Side-chain substitutions in an antibody Fv against a bacterial four helix bundle protein

The target, a bacterial four helix bundle protein: MVYKFEKLEVWQKALDYADRIHEVADVLPSHEKYGLRSQITRAANSVALNIAEGSTSQSDDEQARFLGMAIRSLVETIACLHLIKRREYLSDPESLRDAYRASRPLFAQLQAFRSSLTGSDDSSVKEEQGLYDAEGDVPF

The starting antibody Fv: VH: QVQLQESGPGLVKPSQTLSLTCSFSGFSLSTPLMGVGWIRQPSGKGLEWLAHIYYNDNKAYNPSLKSRLTISKDTSKNQVSLKITSVTAADTAVYFCARILVNTRTLDSWGQGTLVTVSS VL: DIQMTQSTSSLSASVGDRVTITCRASQSIHFLLNWYQQKPGKAVKLLIYWADNLESGVPSRFSGSGSGTDYTLTISSLQQEDFATYFCQQILTNDWTFGQGTKLEIK

Modelled complex:
Amino acid sequence: MVYKFEKLEVWQKALDYADRIHEVADVLPSHEKYGLRSQITRAANSVALNIAEGSTSQSDDEQARFLGMAIRSLVETIACLHLIKRREYLSDPESLRDAYRASRPLFAQLQAFRSSLTGSDDSSVKEEQGLYDAEGDVPF
Amino acid sequence: QVQLQESGPGLVKPSQTLSLTCSFSGFSLSTPLMGVGWIRQPSGKGLEWLAHIYYNDNKAYNPSLKSRLTISKDTSKNQVSLKITSVTAADTAVYFCARILVNTRTLDSWGQGTLVTVSS
Amino acid sequence: DIQMTQSTSSLSASVGDRVTITCRASQSIHFLLNWYQQKPGKAVKLLIYWADNLESGVPSRFSGSGSGTDYTLTISSLQQEDFATYFCQQILTNDWTFGQGTKLEIK
Repeated sequence: MVYKFEKLEVWQKALDYADRIHEVADVLPSHEKYGLRSQITRAANSVALNIAEGSTSQSDDEQARFLGMAIRSLVETIACLHLIKRREYLSDPESLRDAYRASRPLFAQLQAFRSSLTGSDDSSVKEEQGLYDAEGDVPF
Repeated sequence: QVQLQESGPGLVKPSQTLSLTCSFSGFSLSTPLMGVGWIRQPSGKGLEWLAHIYYNDNKAYNPSLKSRLTISKDTSKNQVSLKITSVTAADTAVYFCARILVNTRTLDSWGQGTLVTVSS
Repeated sequence: DIQMTQSTSSLSASVGDRVTITCRASQSIHFLLNWYQQKPGKAVKLLIYWADNLESGVPSRFSGSGSGTDYTLTISSLQQEDFATYFCQQILTNDWTFGQGTKLEIK
């Protein structure tokens, strides 16, 4: 017997994403322990925790609100990846790129799930994306 | 075991309304995150999504056909219905229904399809 | 709406071949793409969802890849039972669209 959220594919993907973020965080210098390391790991964990909490909701609108919070936490981790890259803390930035690659499908999957819960107008999904394909997969 | 079965008239005259029923078992539209969709395939051609309906009564229609389509569900009977008004020969196709997993937007179980021919 | 193009309508191959089927979207679909297999007389089967996730019960010789507008389905070693028509589907927008299909035939 498992809880409902454990069967959600986006929750499983959020756990995988958090693992990638913790790999990045583990190699940050000690002076970032209470700065970027704390901020990015807390935000990454919040993606999974918000999905889980939303799965207990008694309404689709409330679940969609928690998915919105998960999306905002995901965006926060992406911003942190850029800050980490600019500080040049990693001699090999492959773990940063790996996390960024994983964030893109997760972002799209969270948005699609959220819009399925709230959408009655099929045109509104396109305005919620906000993703652009840049040259190549990763900006760094 | 998830099973879906389409039923329809087989033959419909032009300008009439085509009515299709999807009867399914192994799941219910009272269960969250379940849906049913309709897809058609003209002979020798590709698949065309028509409409879908979710457990929470959220609906979507193919924009090019939207004015002619009506989808509805009867949760207690495990049935989903599709109506297409003002049919023409272009509506001759095999019609499929399929289960939708709403959280992944997948058509994970399909019926075998039913042929509908629009002919005078 | 988002148009999905499978530029190859028919492909001939032999058992044991590596086969690649391509699908192009008219705009970026952000990995929100499924692959389906259709055989005459059988129900359509989901193979791949979200571009690269293998559906339960689908053989591991099937894989998906791609990003942005360009996606591929690969069969690493073609088997007799893999001769079928393959369709991609975008699920980014609520007006889902399929590619035209690629028929895989015995060479």

The site is mostly helical. It includes target Glu9, Val10 and Lys13, Asp60, and a stretch from Arg104 to Gly119. Binder residues carry the label VH or VL, and unlabelled residues belong to the target. Numbering runs sequentially along each chain. All structures and outcomes here are computed, so they are plausible estimates and not measurements. Each candidate is compared with the working design, the best so far, which is initially the starting Fv.

The first candidate has tyrosine in place of VH Arg105 and serine in place of VL Leu92, and is predicted to weaken binding greatly. The arginine, in CDR-H3, lies against Ala112 and hydrogen bonds to its backbone and to Ser115 and Ser116. The leucine, in CDR-L3, only grazes Val125 and Gln129. The candidate has no reliably modelled pose. Losing the arginine is the likelier cause, though the pair does not isolate it.

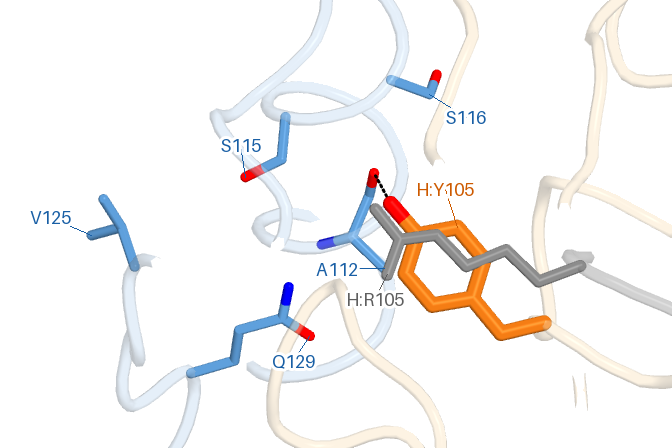
Tyrosine (orange) in place of VH Arg105 (gray), with target residues including Ala112, Ser115 and Ser116 in blue. The close-ups each come from a single predicted structure, whose polar contacts are dashed; the text follows the consensus of the predictions, so the two can differ.

Methionine in place of VH Arg105, with isoleucine in place of VL Trp50, is expected to reduce affinity sharply. The tryptophan, in CDR-L2, spreads its ring across Glu9, Val10, Lys13 and Gln109. Isoleucine offers less surface, and methionine cannot donate the arginine's hydrogen bonds. Either loss could explain why no convincing complex emerges.

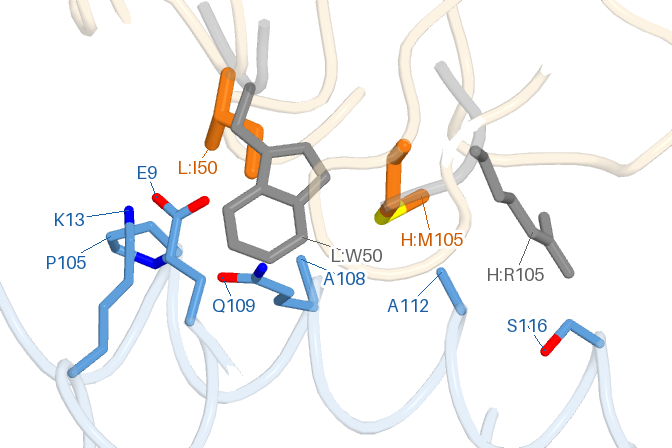
Methionine in place of VH Arg105 and isoleucine in place of VL Trp50, with Glu9, Lys13, Gln109, Ala112 and Ser116.

Tyrosine in place of VH Asn103 and serine in place of VL Thr93 are together predicted to be deleterious. The asparagine, in CDR-H3, rests on Phe113. Tyrosine also reaches Glu9, Val10 and Gln109 and hydrogen bonds to the Val10 backbone, while VL position 93 stays peripheral. However, the binder shifts. Despite new hydrogen bonds elsewhere, VH Tyr55 leaves Asp60 and VH Arg105 loses its bond to the Ala112 backbone, which may outweigh the local gains.

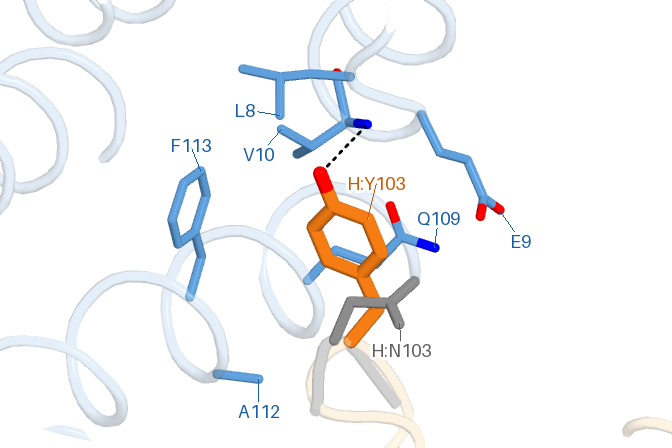
Tyrosine in place of VH Asn103 near Glu9, Val10 and Phe113, with the old binder laid onto the new pose.

Aspartate in place of VL His30, with leucine in place of VL Asp95, is predicted to strengthen binding. The histidine, in CDR-L1, sits against Ala108 and Leu131, whereas the aspartate forms a salt bridge with Arg104. Neither side chain at VL position 95 keeps steady contact with the target. The charge pair is the more visible explanation, but its share is unproven. Both substitutions enter the working design.

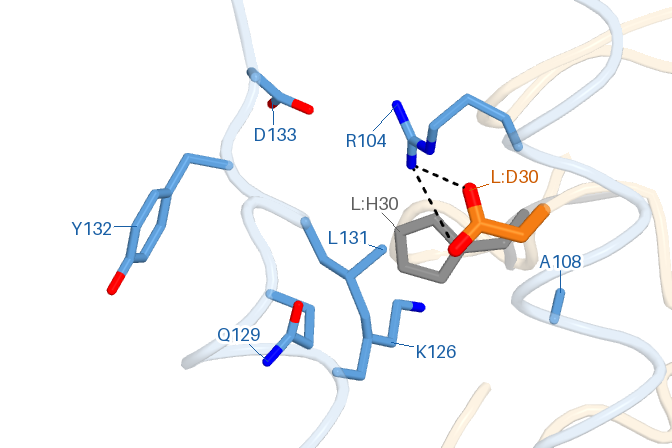
Aspartate in place of VL His30, with Arg104, Ala108 and Leu131.

Glutamate in place of VH Arg105 is predicted to be severely deleterious. The binder can no longer be placed with confidence. This lone substitution points directly to the arginine, whose guanidinium group suits the oxygens of Ala112, Ser115 and Ser116. A shorter, negative side chain presumably fails because it cannot donate hydrogen bonds to them.

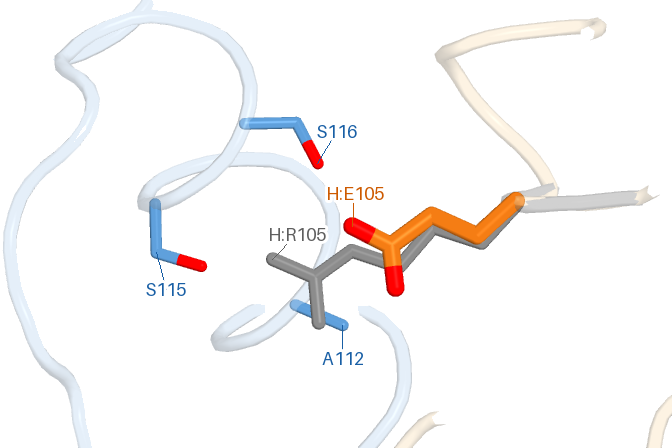
Glutamate in place of VH Arg105, laid onto the earlier pose beside Ala112, Ser115 and Ser116.

With leucine in place of VH Tyr55 and threonine in place of VH Asn58, both in CDR-H2, binding is predicted to weaken greatly. The tyrosine leans on Asp60 and hydrogen bonds to it, but leucine finds no lasting contact. VH position 58 touches the target only lightly in either design. Neighbouring VH Tyr54 also comes away from Ser116, suggesting that the disturbance spreads along the loop.

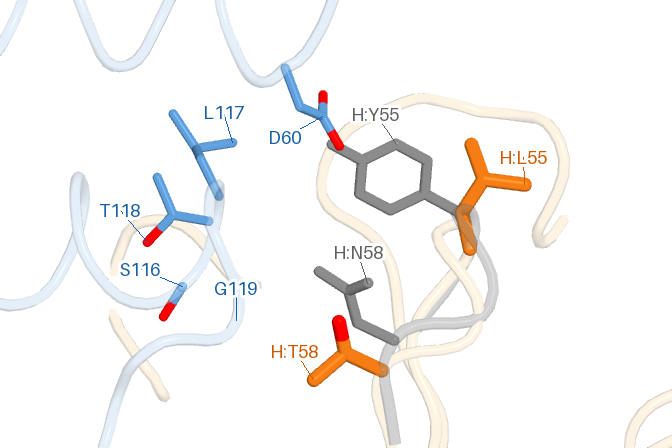
Leucine in place of VH Tyr55 and threonine in place of VH Asn58, with Asp60, Ser116 and Gly119.

Phenylalanine in place of VH Tyr55 is expected to reduce affinity. The ring still meets Asp60 and now touches Leu117, and VH Asn56 also settles against Asp60. Yet removing the hydroxyl removes its hydrogen bond to the carboxylate, and the added packing apparently does not compensate.

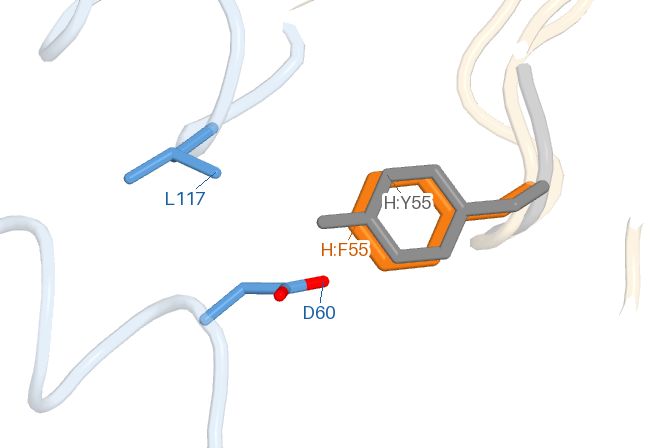
Phenylalanine in place of VH Tyr55, with Asp60 and Leu117.

Glutamine in place of VH Asn103 is predicted to be beneficial. It keeps the contact with Phe113, adds contacts with Leu8 and Glu9, and hydrogen bonds to the backbone of Glu9 and Val10. An extra methylene seems to bring the amide within reach of the main chain without the bulk of a ring. The glutamine is carried forward.

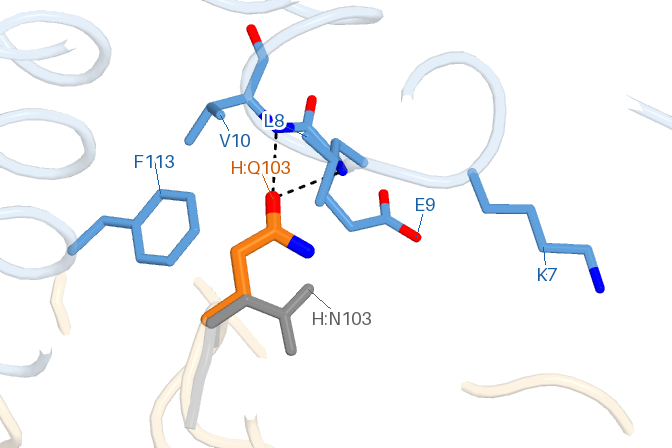
Glutamine in place of VH Asn103, with Leu8, Glu9, Val10 and Phe113.

A candidate with tryptophan in place of VH Tyr55 and leucine in place of VL Asn94 is predicted to weaken binding. Tryptophan gives up Asp60 for Leu117, and the pose moves. The leucine meets Asp121, where the asparagine only brushed Asp122. Loss of the Asp60 bond fits the phenylalanine result, although either substitution may contribute.

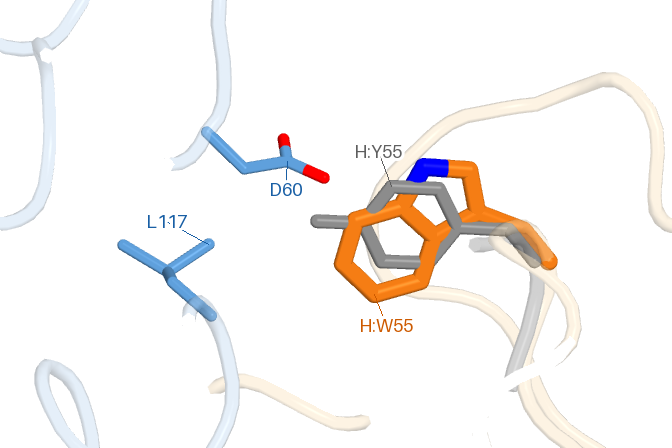
Tryptophan in place of VH Tyr55, with Asp60 and Leu117.

Glycine in place of VL Phe31 is expected to enhance affinity. The ring's contact with Pro105 disappears, and glycine makes no steady contact of its own. Next door, however, VL Asp30 now nestles against its salt-bridge partner Arg104. Less bulk or more backbone freedom may let CDR-L1 fit more closely. The glycine joins the working design.

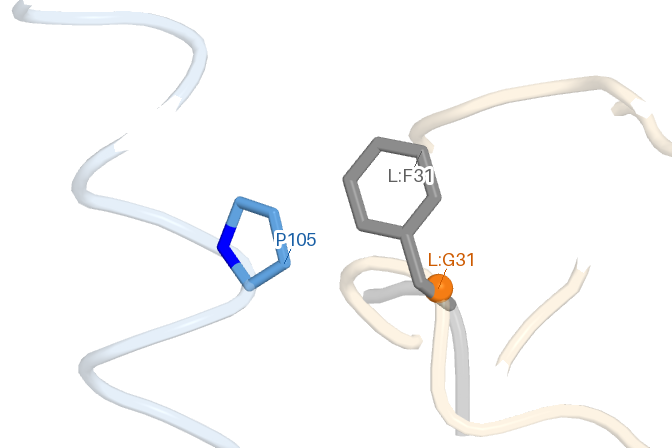
Glycine in place of VL Phe31, with Pro105.

Tyrosine in place of VH Gln103 is predicted to be strongly deleterious. No dependable pose is found, so its contacts cannot be read. The ring probably fits poorly where glutamine meets the backbone of Glu9 and Val10, consistent with the shift in the earlier candidate carrying this tyrosine.

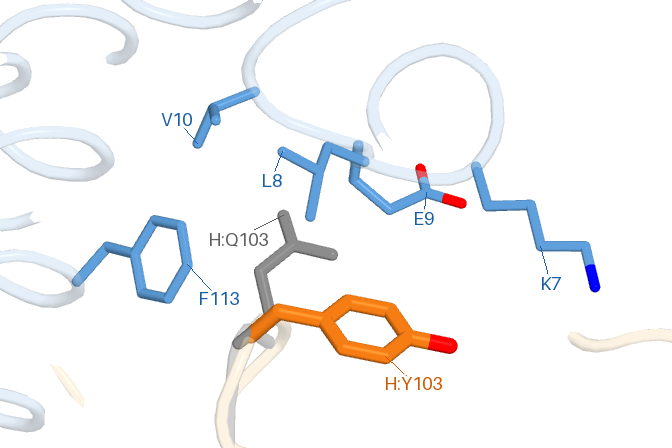
Tyrosine in place of VH Gln103, laid onto the earlier pose beside Glu9, Val10 and Phe113.

Histidine in place of VL Tyr49, a framework residue, is predicted to be neutral. In the working design the tyrosine both touches Glu9 and hydrogen bonds to it. Histidine, another polar ring, does the same. The tyrosine stays.

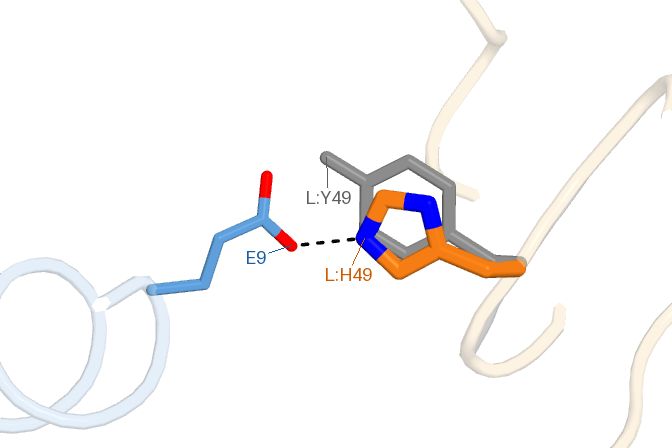
Histidine in place of VL Tyr49, with Glu9.

Glutamate in place of VL Ser28 is expected to leave affinity about the same. The serine only skims Arg104 and Asp133, while glutamate forms a salt bridge with Arg104. Because VL Asp30 already pairs with that arginine, another acid may add little beyond its cost in desolvation. It is not retained.

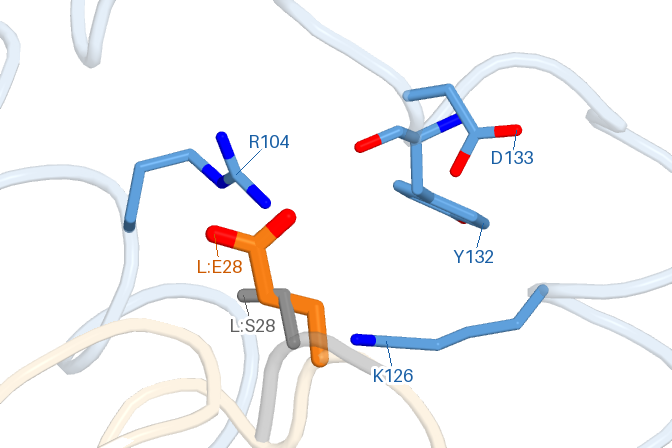
Glutamate in place of VL Ser28, with Arg104 and Asp133.

Methionine in place of VH Gln103 is predicted to weaken binding drastically, and the modelled pose becomes uncertain. Methionine is close to glutamine in size but lacks the amide that bonds to the Glu9 and Val10 backbone. Filling the space therefore seems insufficient without the polar group.

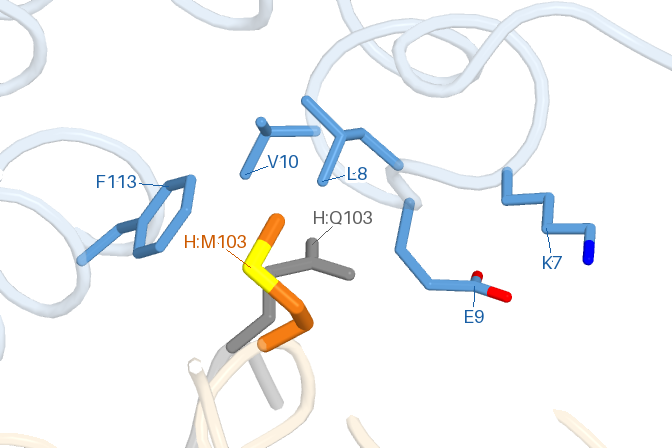
Methionine in place of VH Gln103, laid onto the earlier pose beside Glu9, Val10 and Phe113.

Histidine in place of VH Tyr55, with phenylalanine in place of VL Tyr49, is predicted to make little difference. Histidine preserves the packing and hydrogen bond at Asp60, supporting the idea that a well-placed donor matters there. Phenylalanine stays against Glu9 but loses the hydrogen bond, which looks dispensable unless the two effects cancel. Neither is kept.

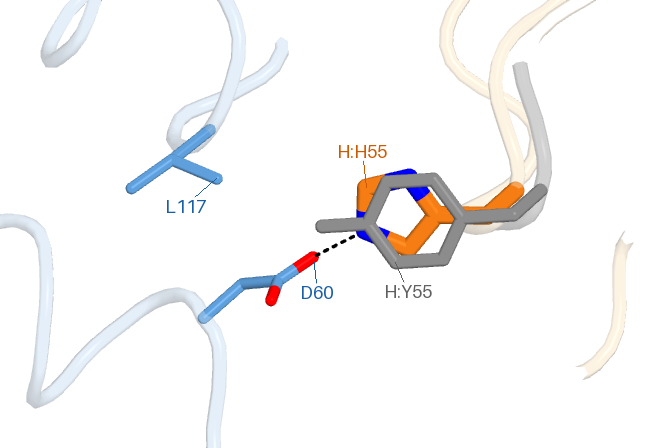
Histidine in place of VH Tyr55, with Asp60 and Leu117.

Isoleucine in place of VH Leu33 and leucine in place of VH Tyr55 are together expected to reduce affinity. In CDR-H1, isoleucine trades contact with Phe113 for glancing approaches to Gln63 and Leu117. VH position 55 loses Asp60, and VH Arg105 loses its bond to Ser115. New hydrogen bonds from VH Asn56 to the Ser116 and Leu117 backbone seem unable to offset these losses.

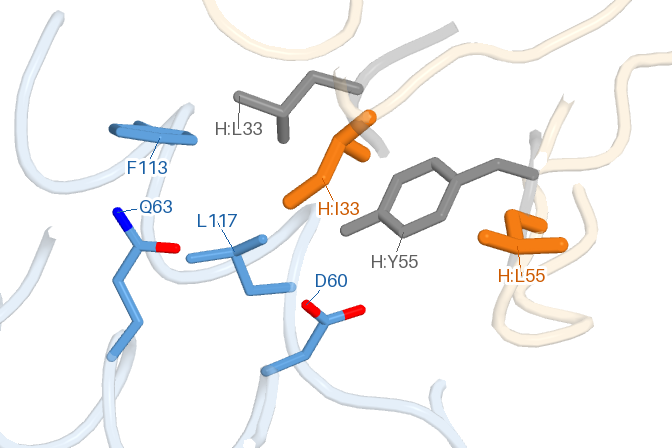
Isoleucine in place of VH Leu33 and leucine in place of VH Tyr55, with Asp60, Gln63, Phe113 and Leu117.

Glutamine in place of VL Asn94 is predicted to be neutral. A faint contact with Asp122 gives way to similarly faint ones with Ser115, Ser116 and Gly119. VH Asn56 gains a hydrogen bond to the Leu117 backbone, and the contacts do not explain why this brings no benefit. The working design is unchanged.

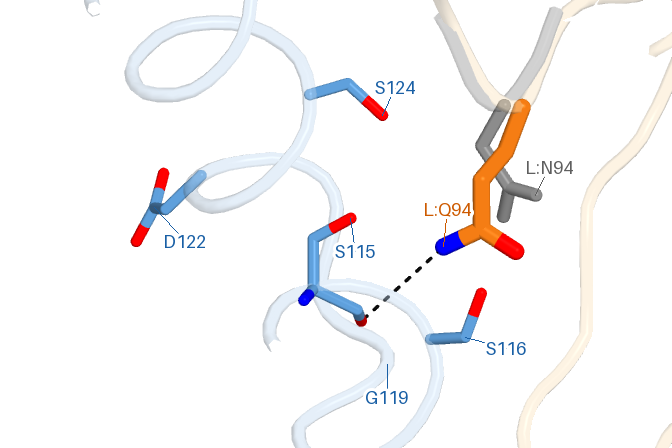
Glutamine in place of VL Asn94, with Ser115, Ser116, Gly119 and Asp122.

The best design overall carries VH Gln103 with VL Asp30, VL Gly31 and VL Leu95. Its interface is modelled with confidence, and it is predicted to bind far better than the starting Fv.

Its sequence: VH: QVQLQESGPGLVKPSQTLSLTCSFSGFSLSTPLMGVGWIRQPSGKGLEWLAHIYYNDNKAYNPSLKSRLTISKDTSKNQVSLKITSVTAADTAVYFCARILVQTRTLDSWGQGTLVTVSS VL: DIQMTQSTSSLSASVGDRVTITCRASQSIDGLLNWYQQKPGKAVKLLIYWADNLESGVPSRFSGSGSGTDYTLTISSLQQEDFATYFCQQILTNLWTFGQGTKLEIK

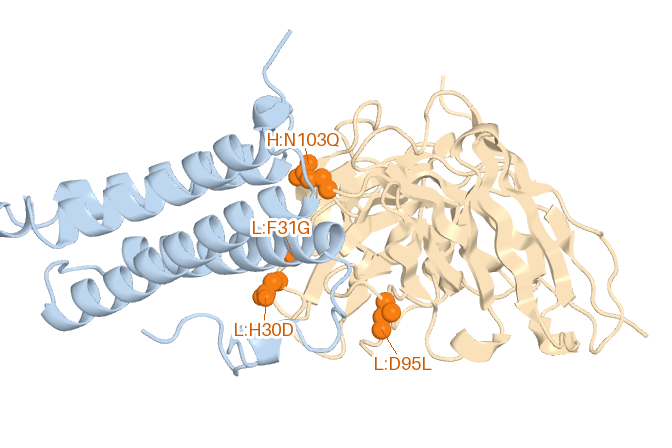
The whole final complex, with the target pale blue, the binder pale orange and side chains that differ from the start as orange spheres.

Against this target, the predictions favor precisely placed polar groups. VH position 105 calls for arginine, donating hydrogen bonds to Ala112, Ser115 and Ser116. VH position 103 calls for glutamine, whose amide reaches the backbone of Glu9 and Val10. VH position 55 suits a ring that can hydrogen bond to Asp60, either tyrosine or, on the evidence of a paired substitution, histidine. In CDR-L1, the favored arrangement is VL Asp30 facing Arg104 with glycine beside it. VH Leu33 on Phe113 and VL Trp50 across Glu9, Lys13 and Gln109 supply packing, though neither is tested alone.

The predictions tolerate the conservative substitutions at VL positions 49 and 94, and an extra acid at VL position 28, without gain. They argue against an acid at VH position 105, a bulky ring or nonpolar side chain at VH position 103, and any extra packing bought by giving up the hydrogen bond from VH position 55 to Asp60.